# Mutating a minibinder against a DUF3168 domain-containing protein

The target is a DUF3168 domain-containing protein from the Telluria group.

Target sequence: MTLEVKLTAILKAISPSTFADFAPTSTQRPYITYQQVGGDVIPTLADIAPDKENAEMQISVWADSRRDAKAVITAVEAALIAAQDLSARPISAPVSDYDADMERYCSRQDFSIWADR

Starting binder sequence: HDEDDEEEGSMSEEEERRFLEQMQRKRKRLAKIAGEFNEVLEEALEDPDNEELDEKLDELHSQMQSIRSEIRMLMRRYRRARRR

Structure prediction before any mutation:
Amino acid sequence: MTLEVKLTAILKAISPSTFADFAPTSTQRPYITYQQVGGDVIPTLADIAPDKENAEMQISVWADSRRDAKAVITAVEAALIAAQDLSARPISAPVSDYDADMERYCSRQDFSIWADR
Amino acid sequence: HDEDDEEEGSMSEEEERRFLEQMQRKRKRLAKIAGEFNEVLEEALEDPDNEELDEKLDELHSQMQSIRSEIRMLMRRYRRARRR
């Protein structure tokens, strides 16, 4: 079970509409996307048959209101901190944004995630 | 006198258009692979001990990371070409 499968299982418990990178254009809001922004290789693990994966994940919540986006990203942080099949730590506080073209609010937060492989 | 890539201070409209078209093509490729990755993710969630699905996810992940690396390289070249 890959890190992404474990992560997606956790996130889908908060919003069934959870996707890596891109959500379909008709996705019902709120929805969650995540994108790896770092962490593919750690020198001490990469040169040996590694028993762990590390990823720096940017998790984005897209919603029809700022309140809904904030509520969901807050639930995401709590669920990741409590998770037992991966180890996650927020790198920063959530950042709010608005996408005028799609008329949607975004709350986004980066996490450092470790999982056994 | 022979100025390398870091000394280019401007980019023609044609060069910028070609760069943006190349970037758009790579982002489109990334979106297509990500769609396939999400389809396999759904299968893996329902069959979590299936090693074949894990291997397929690893392959698609590698393809996506390769495209992301290409995009990062293009963005660095674009920023250098526009540096004042």
């Amino acid at each position: 079970m890959t890190l992404e499968v474990k992560l997606t299982a956790i996130l889908k418990a908060i919003s069934p509409s959870t996707f890596a990178d891109f959500a379909p254009t008709s996705t019902q809001r709120p929805y969650i996307t995540y994108q790896q922004v770092g962490g593919d290789v750690i020198p001490t693990l990469a040169d040996i048959a590694p028993d762990k994966e590390n990823a720096e994940m940017q998790i984005s919540v897209w919603a029809d209101s700022r309140r809904d986006a904030k509520a969901v990203i807050t639930a995401v942080e709590a669920a990741l901190i409590a998770a037992q099949d991966l180890s996650a730590r927020p790198i920063s506080a959530p950042v709010s944004d608005y996408d005028a073209d799609m008329e949607r609010y975004c709350s986004r937060q980066d996490f450092s995630i470790w999982a056994d492989r | 006198h022979d100025e390398d890539d870091e000394e280019e201070g401007s980019m023609s409209e044609e060069e910028e258009r070609r760069f943006l078209e190349q970037m758009q093509r790579k982002r489109k490729r990334l979106a297509k692979i990500a769609g396939e990755f999400n389809e396999v993710l759904e299968e893996a969630l329902e069959d979590p001990d299936n090693e074949e699905l894990d291997e397929k996810l690893d392959e698609l992940h590698s393809q996506m990371q390769s495209i992301r690396s290409e995009i990062r390289m293009l963005m660095r070249r674009y920023r250098r070409a526009r540096r004042r």

All structures and binding effects here are computed predictions, not measurements.

## p.Glu42Leu

Problem: Binder Glu42 forms a salt bridge with target Lys12. Is the p.Glu42Leu mutant predicted to hold onto the target as well as before?

Solution: No, far less well. It has no reliable bound position, probably because leucine cannot pair with the lysine's charge. The starting design remains the current lead.

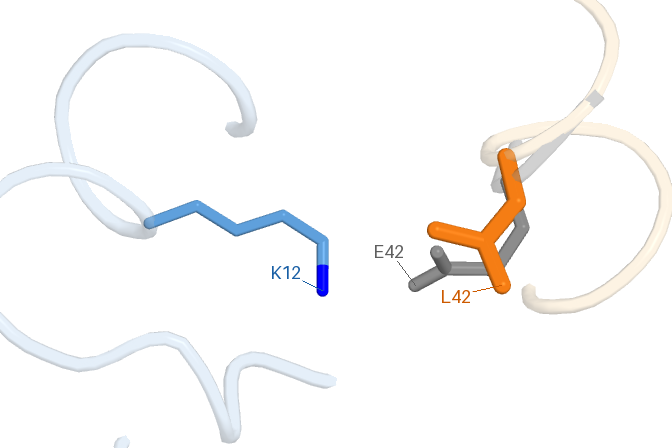
Mutation p.Glu42Leu beside target Lys12, with the old side chain gray, the new one orange and the target blue. Only one of the repeated predictions is pictured each time, with dashes for its possible hydrogen bonds; some don't hold up in repeat predictions, and the text doesn't count them.

## p.Asp54Asn

Problem: Binder Asp54, on helix 3, touches target Met1 and Thr2 and hydrogen-bonds to the Met1 backbone. Does p.Asp54Asn weaken or strengthen the predicted association?

Solution: It weakens it greatly. Asn54 loses the bond and only grazes Met1. The two side chains have similar shapes, which suggests that the charged carboxylate matters.

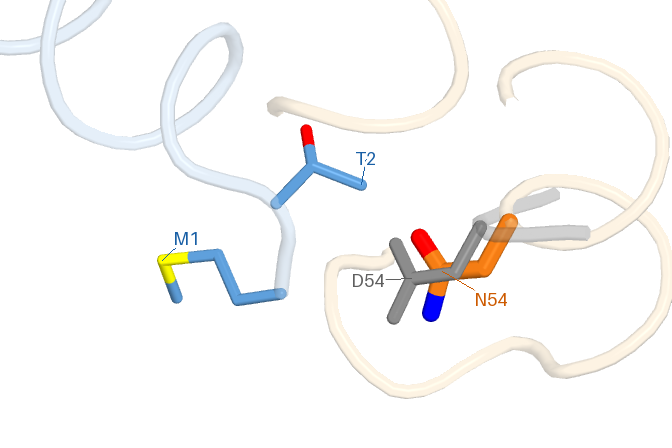
Mutation p.Asp54Asn with target Met1 and Thr2.

## p.Leu57Phe

Problem: Binder Leu57, on helix 3, rests against target Thr2. Does p.Leu57Phe improve predicted binding?

Solution: No, it is a large regression. No convincing complex emerges, perhaps because the rigid aromatic ring needs more room than this site offers.

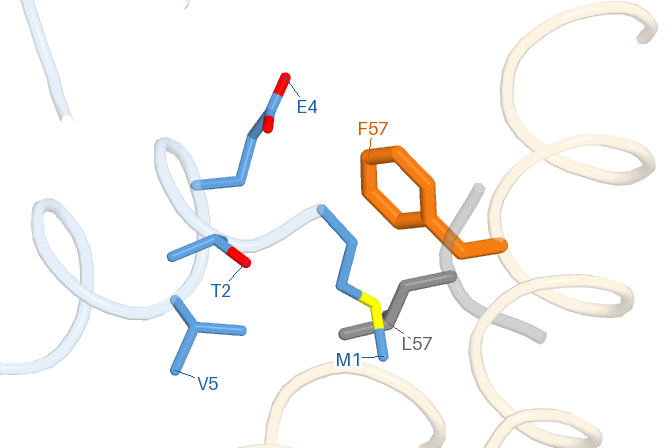
Mutation p.Leu57Phe with target Met1, Thr2, Glu4 and Val5.

## p.Asp54Gly

Problem: Binder Asp54 bonds to target Met1 and touches Thr2. Is the effect of p.Asp54Gly on predicted affinity positive, negative or null?

Solution: Strongly negative. Gly54 merely brushes Thr2, and binder Ala31 and Leu41 lose contact with target Phe22 and Glu4, respectively. Glycine removes the bonding side chain and may also loosen the helix.

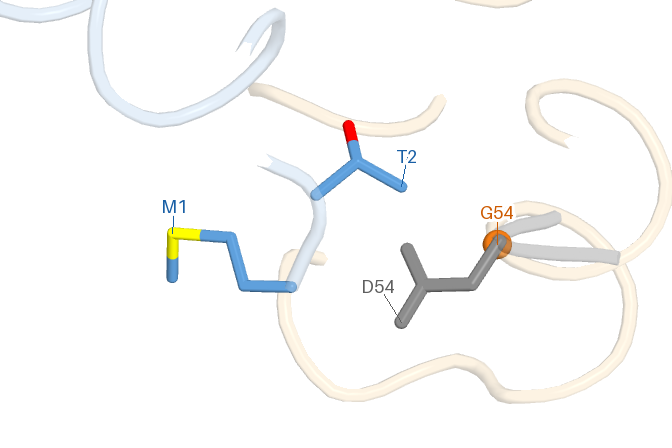
Mutation p.Asp54Gly with target Met1 and Thr2.

## p.Ala31Arg

Problem: Binder Ala31, on helix 2, touches target Phe22. Should you prioritize p.Ala31Arg when choosing binders to make?

Solution: Yes, predicted binding rises, and this mutant becomes the current lead. Arg31 still meets Phe22, and its longer side chain may cover more of the ring.

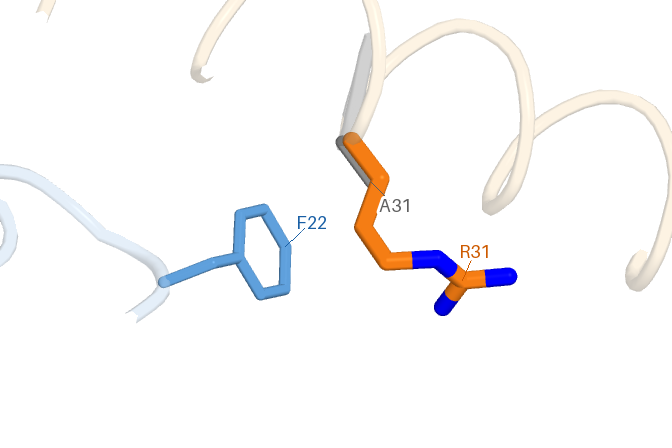
Mutation p.Ala31Arg with target Phe22.

## p.Gln24Arg

Problem: Binder Gln24, on helix 2, makes no lasting target contact. True or false: p.Gln24Arg would boost predicted affinity.

Solution: False; it stays about level, and the current lead stands. Binder His61 gains a hydrogen bond to target Gln36, but Arg24 itself remains off the interface, which probably explains the indifference.

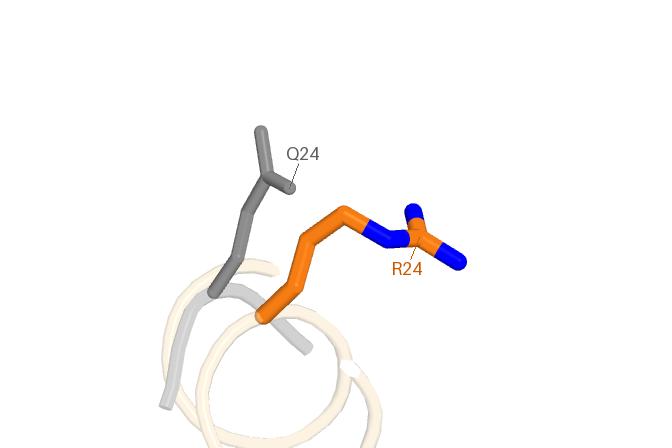
Mutation p.Gln24Arg, with no target residue close enough to draw.

## p.Leu20Lys, p.Leu57Thr and p.Gln65Leu

Problem: Binder Leu57 touches target Thr2, while binder Leu20 and Gln65 have no regular target partners. With p.Leu20Lys, p.Leu57Thr and p.Gln65Leu, is the binder expected to hold on as well as before?

Solution: Yes, and even better, so all three enter the current lead. Binder Leu65 now lies against target Gln36, and binder His61 settles against target Glu4 and Gln36. Thr57 only skims target Thr2 and Val5, and Lys20 stays unengaged. The added packing along helix 3 may explain the gain, but no single mutation can be credited.

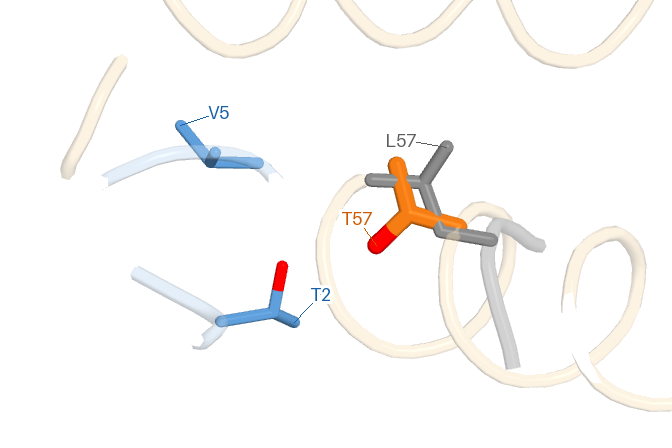
Mutation p.Leu57Thr with target Thr2 and Val5.

## p.Leu41Glu, p.Leu45Phe and p.Asp58Asn

Problem: Binder Leu41 touches target Glu4 and Val5, binder Leu45 covers target Val5, Ala9 and Lys12, and binder Asp58 sits near the similarly charged Glu4. Do p.Leu41Glu, p.Leu45Phe and p.Asp58Asn weaken or strengthen the modelled association?

Solution: They weaken it severely, leaving no dependable binding arrangement. Glu41 may repel target Glu4 and Phe45 may crowd the target's helix, though their effects cannot be separated.

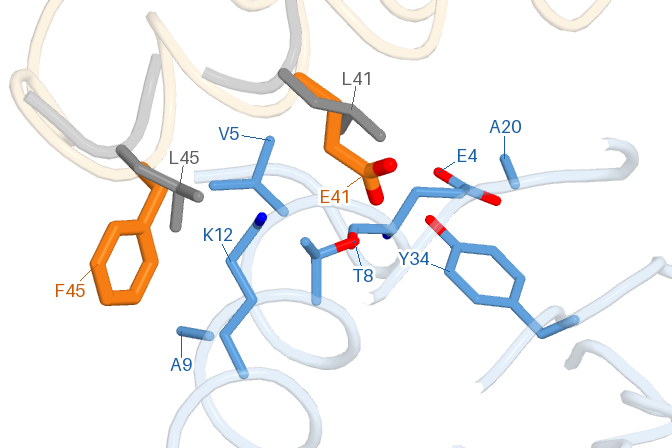
Mutations p.Leu41Glu and p.Leu45Phe, laid onto the earlier design's pose, with target Glu4, Val5, Ala9 and Lys12.

## p.Leu41Met, p.His61Lys and p.Arg72His

Problem: Binder Leu41 meets target Glu4 and Val5, binder His61 hydrogen-bonds to Glu4 and touches target Gln36, and binder Arg72 has no stable target contact. Do p.Leu41Met, p.His61Lys and p.Arg72His improve predicted binding?

Solution: No, it is about the same, and none is kept. Met41 retains leucine's contacts and adds target Thr8, Lys61 forms salt bridges with target Glu4 and Glu53, and His72 stays free. Both interface mutations plausibly preserve the roles of the old residues.

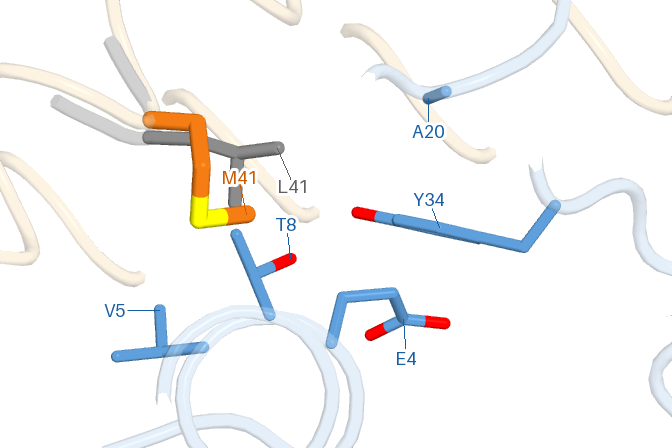
Mutation p.Leu41Met with target Glu4, Val5 and Thr8.

## p.Asp54Asn, p.Asp58Asn and p.His61Lys

Problem: Along binder helix 3, Asp54 bonds to target Met1, Asp58 lies near target Glu4, and His61 bonds to that glutamate. Is the combined effect of p.Asp54Asn, p.Asp58Asn and p.His61Lys on computed affinity positive, negative or null?

Solution: Negative. Lys61 pairs with target Glu4 and Glu53, but Asn54 touches only target Thr2, which Asn58 hardly reaches. The new salt bridges apparently fail to offset what is lost at Met1.

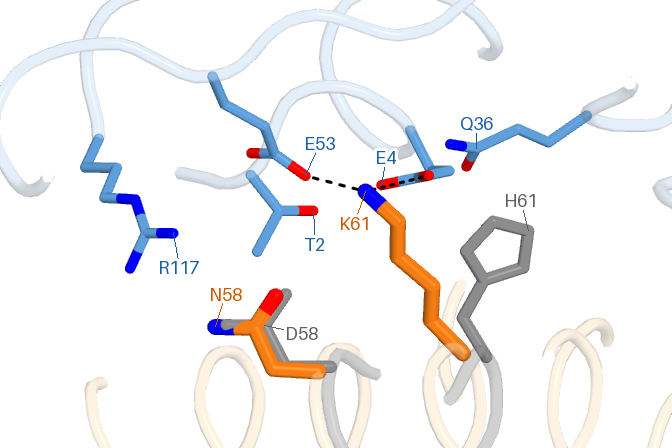
Mutations p.His61Lys and p.Asp58Asn with target Thr2, Glu4, Gln36, Glu53 and Arg117.

## p.Asp54Asn on the current lead

Problem: Binder Asp54 still engages target Met1 and Thr2 in the current lead. Should you prioritize p.Asp54Asn alone in this setting?

Solution: No, deprioritize it; predicted binding falls. Asn54 keeps Thr2 but loses Met1, and binder Leu45 parts from target Val5. The drop is milder than in the starting design, yet it again points to the aspartate's hydrogen bond.

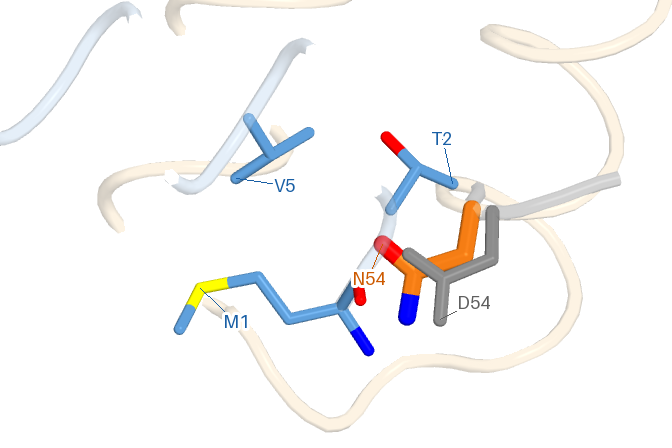
Mutation p.Asp54Asn with target Met1, Thr2 and Val5.

## p.Leu30Gln, p.Pro48Phe and p.Asp54Ser

Problem: Binder Leu30 leans on target Phe22, while the binder's loop residue Pro48 and helical Asp54 both meet target Met1. True or false: p.Leu30Gln, p.Pro48Phe and p.Asp54Ser together would boost predicted affinity.

Solution: False; it drops sharply. Gln30 keeps Phe22 and Phe48 reaches target Met1 and Val5, but Ser54 loses the backbone bond. That loss fits the other mutants at position 54, although the accompanying mutations may contribute.

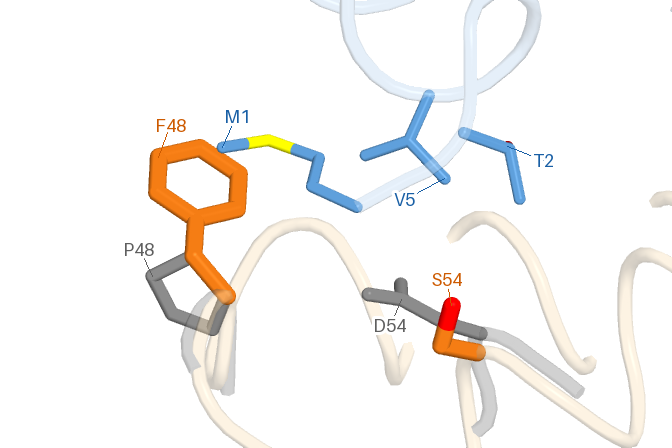
Mutations p.Asp54Ser and p.Pro48Phe with target Met1, Thr2 and Val5.

## p.Leu30Ala, p.Ala34Gln and p.Leu45Lys

Problem: Binder Leu30 and Ala34 touch target Phe22, and binder Leu45 covers target Val5, Ala9 and Lys12. With p.Leu30Ala, p.Ala34Gln and p.Leu45Lys, is the binder predicted to hold on as well as before?

Solution: No, much less well, and its placement becomes uncertain. Lys45 may repel target Lys12, while shrinking one neighbor of Phe22 and enlarging another could spoil the fit around the ring.

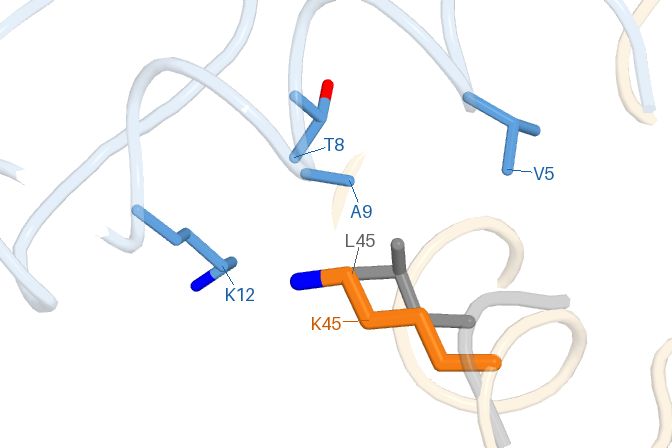
Mutation p.Leu45Lys, laid onto the earlier design's pose, with target Val5, Thr8, Ala9 and Lys12.

## p.His61Lys

Problem: Binder His61 hydrogen-bonds to target Glu4 and touches target Gln36. Does p.His61Lys alone weaken or strengthen the predicted association?

Solution: It does neither appreciably, so histidine stays. Lys61 makes a salt bridge with Glu4 and a hydrogen bond with Gln36, seemingly an even exchange of polar contacts.

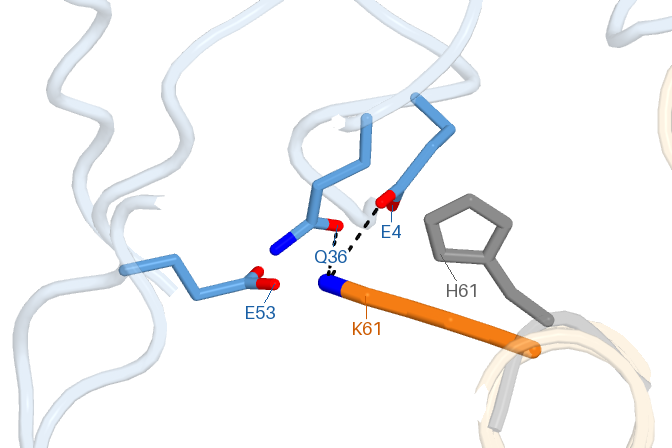
Mutation p.His61Lys with target Glu4, Gln36 and Glu53.

## p.Thr57Ser

Problem: Binder Thr57 lightly touches target Thr2 and Val5. Does p.Thr57Ser improve predicted binding?

Solution: No, it is roughly unchanged, and threonine stays. Ser57 just brushes Thr2, suggesting that the missing methyl group contributes little.

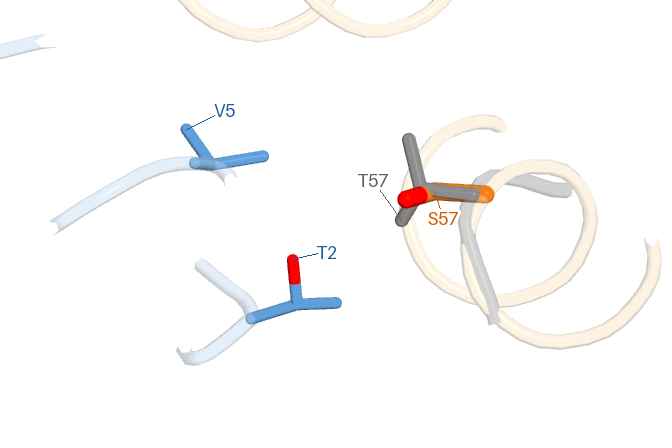
Mutation p.Thr57Ser with target Thr2 and Val5.

## p.Asn38Tyr, p.Asp54Gln and p.His61Ser

Problem: Binder Asn38 touches target Phe19 and hydrogen-bonds to the backbone of target Ala20. Binder Asp54 and His61 bond to target Met1 and Glu4, respectively. Is the effect of p.Asn38Tyr, p.Asp54Gln and p.His61Ser on expected affinity positive, negative or null?

Solution: Strongly negative, with no trustworthy bound structure. Hydrogen bonds depend on reach, so changing the lengths of these side chains probably disrupts several anchors at once.

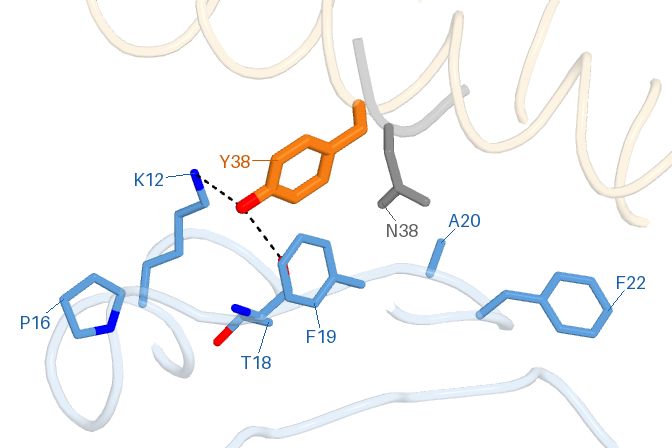
Mutation p.Asn38Tyr with target Phe19, Ala20 and their neighbors.

## What this target wants from a binder

The best design carries p.Leu20Lys, p.Ala31Arg, p.Leu57Thr and p.Gln65Leu. It is predicted to bind far better than the starting design, with a confidently modelled interface.

Final binder sequence: HDEDDEEEGSMSEEEERRFKEQMQRKRKRLRKIAGEFNEVLEEALEDPDNEELDEKTDELHSQMLSIRSEIRMLMRRYRRARRR

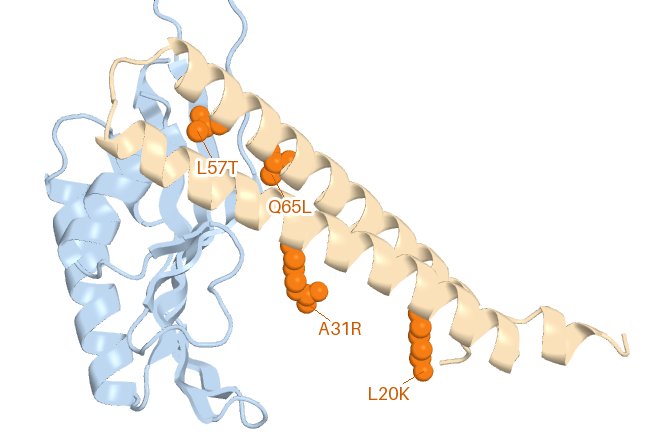
The final complex, with the target pale blue, the binder pale orange and the mutated side chains as orange spheres.

On binder helix 2, the predictions favor Leu30, Arg31 and Ala34 around target Phe22; arginine at 31 is the only gain traced to a single mutation. They also favor nonpolar side chains at binder positions 37, 41 and 45 against the target's helix, with methionine apparently tolerated at 41. Binder Asn38 bonds to the backbone of target Ala20, and binder Glu42 supplies a negative charge for target Lys12.

On binder helix 3, the clearest predicted preference is for Asp54, which holds target Met1 alongside binder Pro48: every mutant replacing the aspartate fares worse. Binder position 57 accepts a small threonine or serine, and position 61 accepts histidine or lysine as a partner for target Glu4. In the best design, binder Leu65 rests on target Gln36 and binder Arg68 pairs with target Asp21.

The predictions argue against removing the acids at binder positions 42 and 54 or placing a bulky ring at 57. Less directly, since the evidence comes from combined mutations, they also discourage charges at 41 and 45 and tyrosine at 38.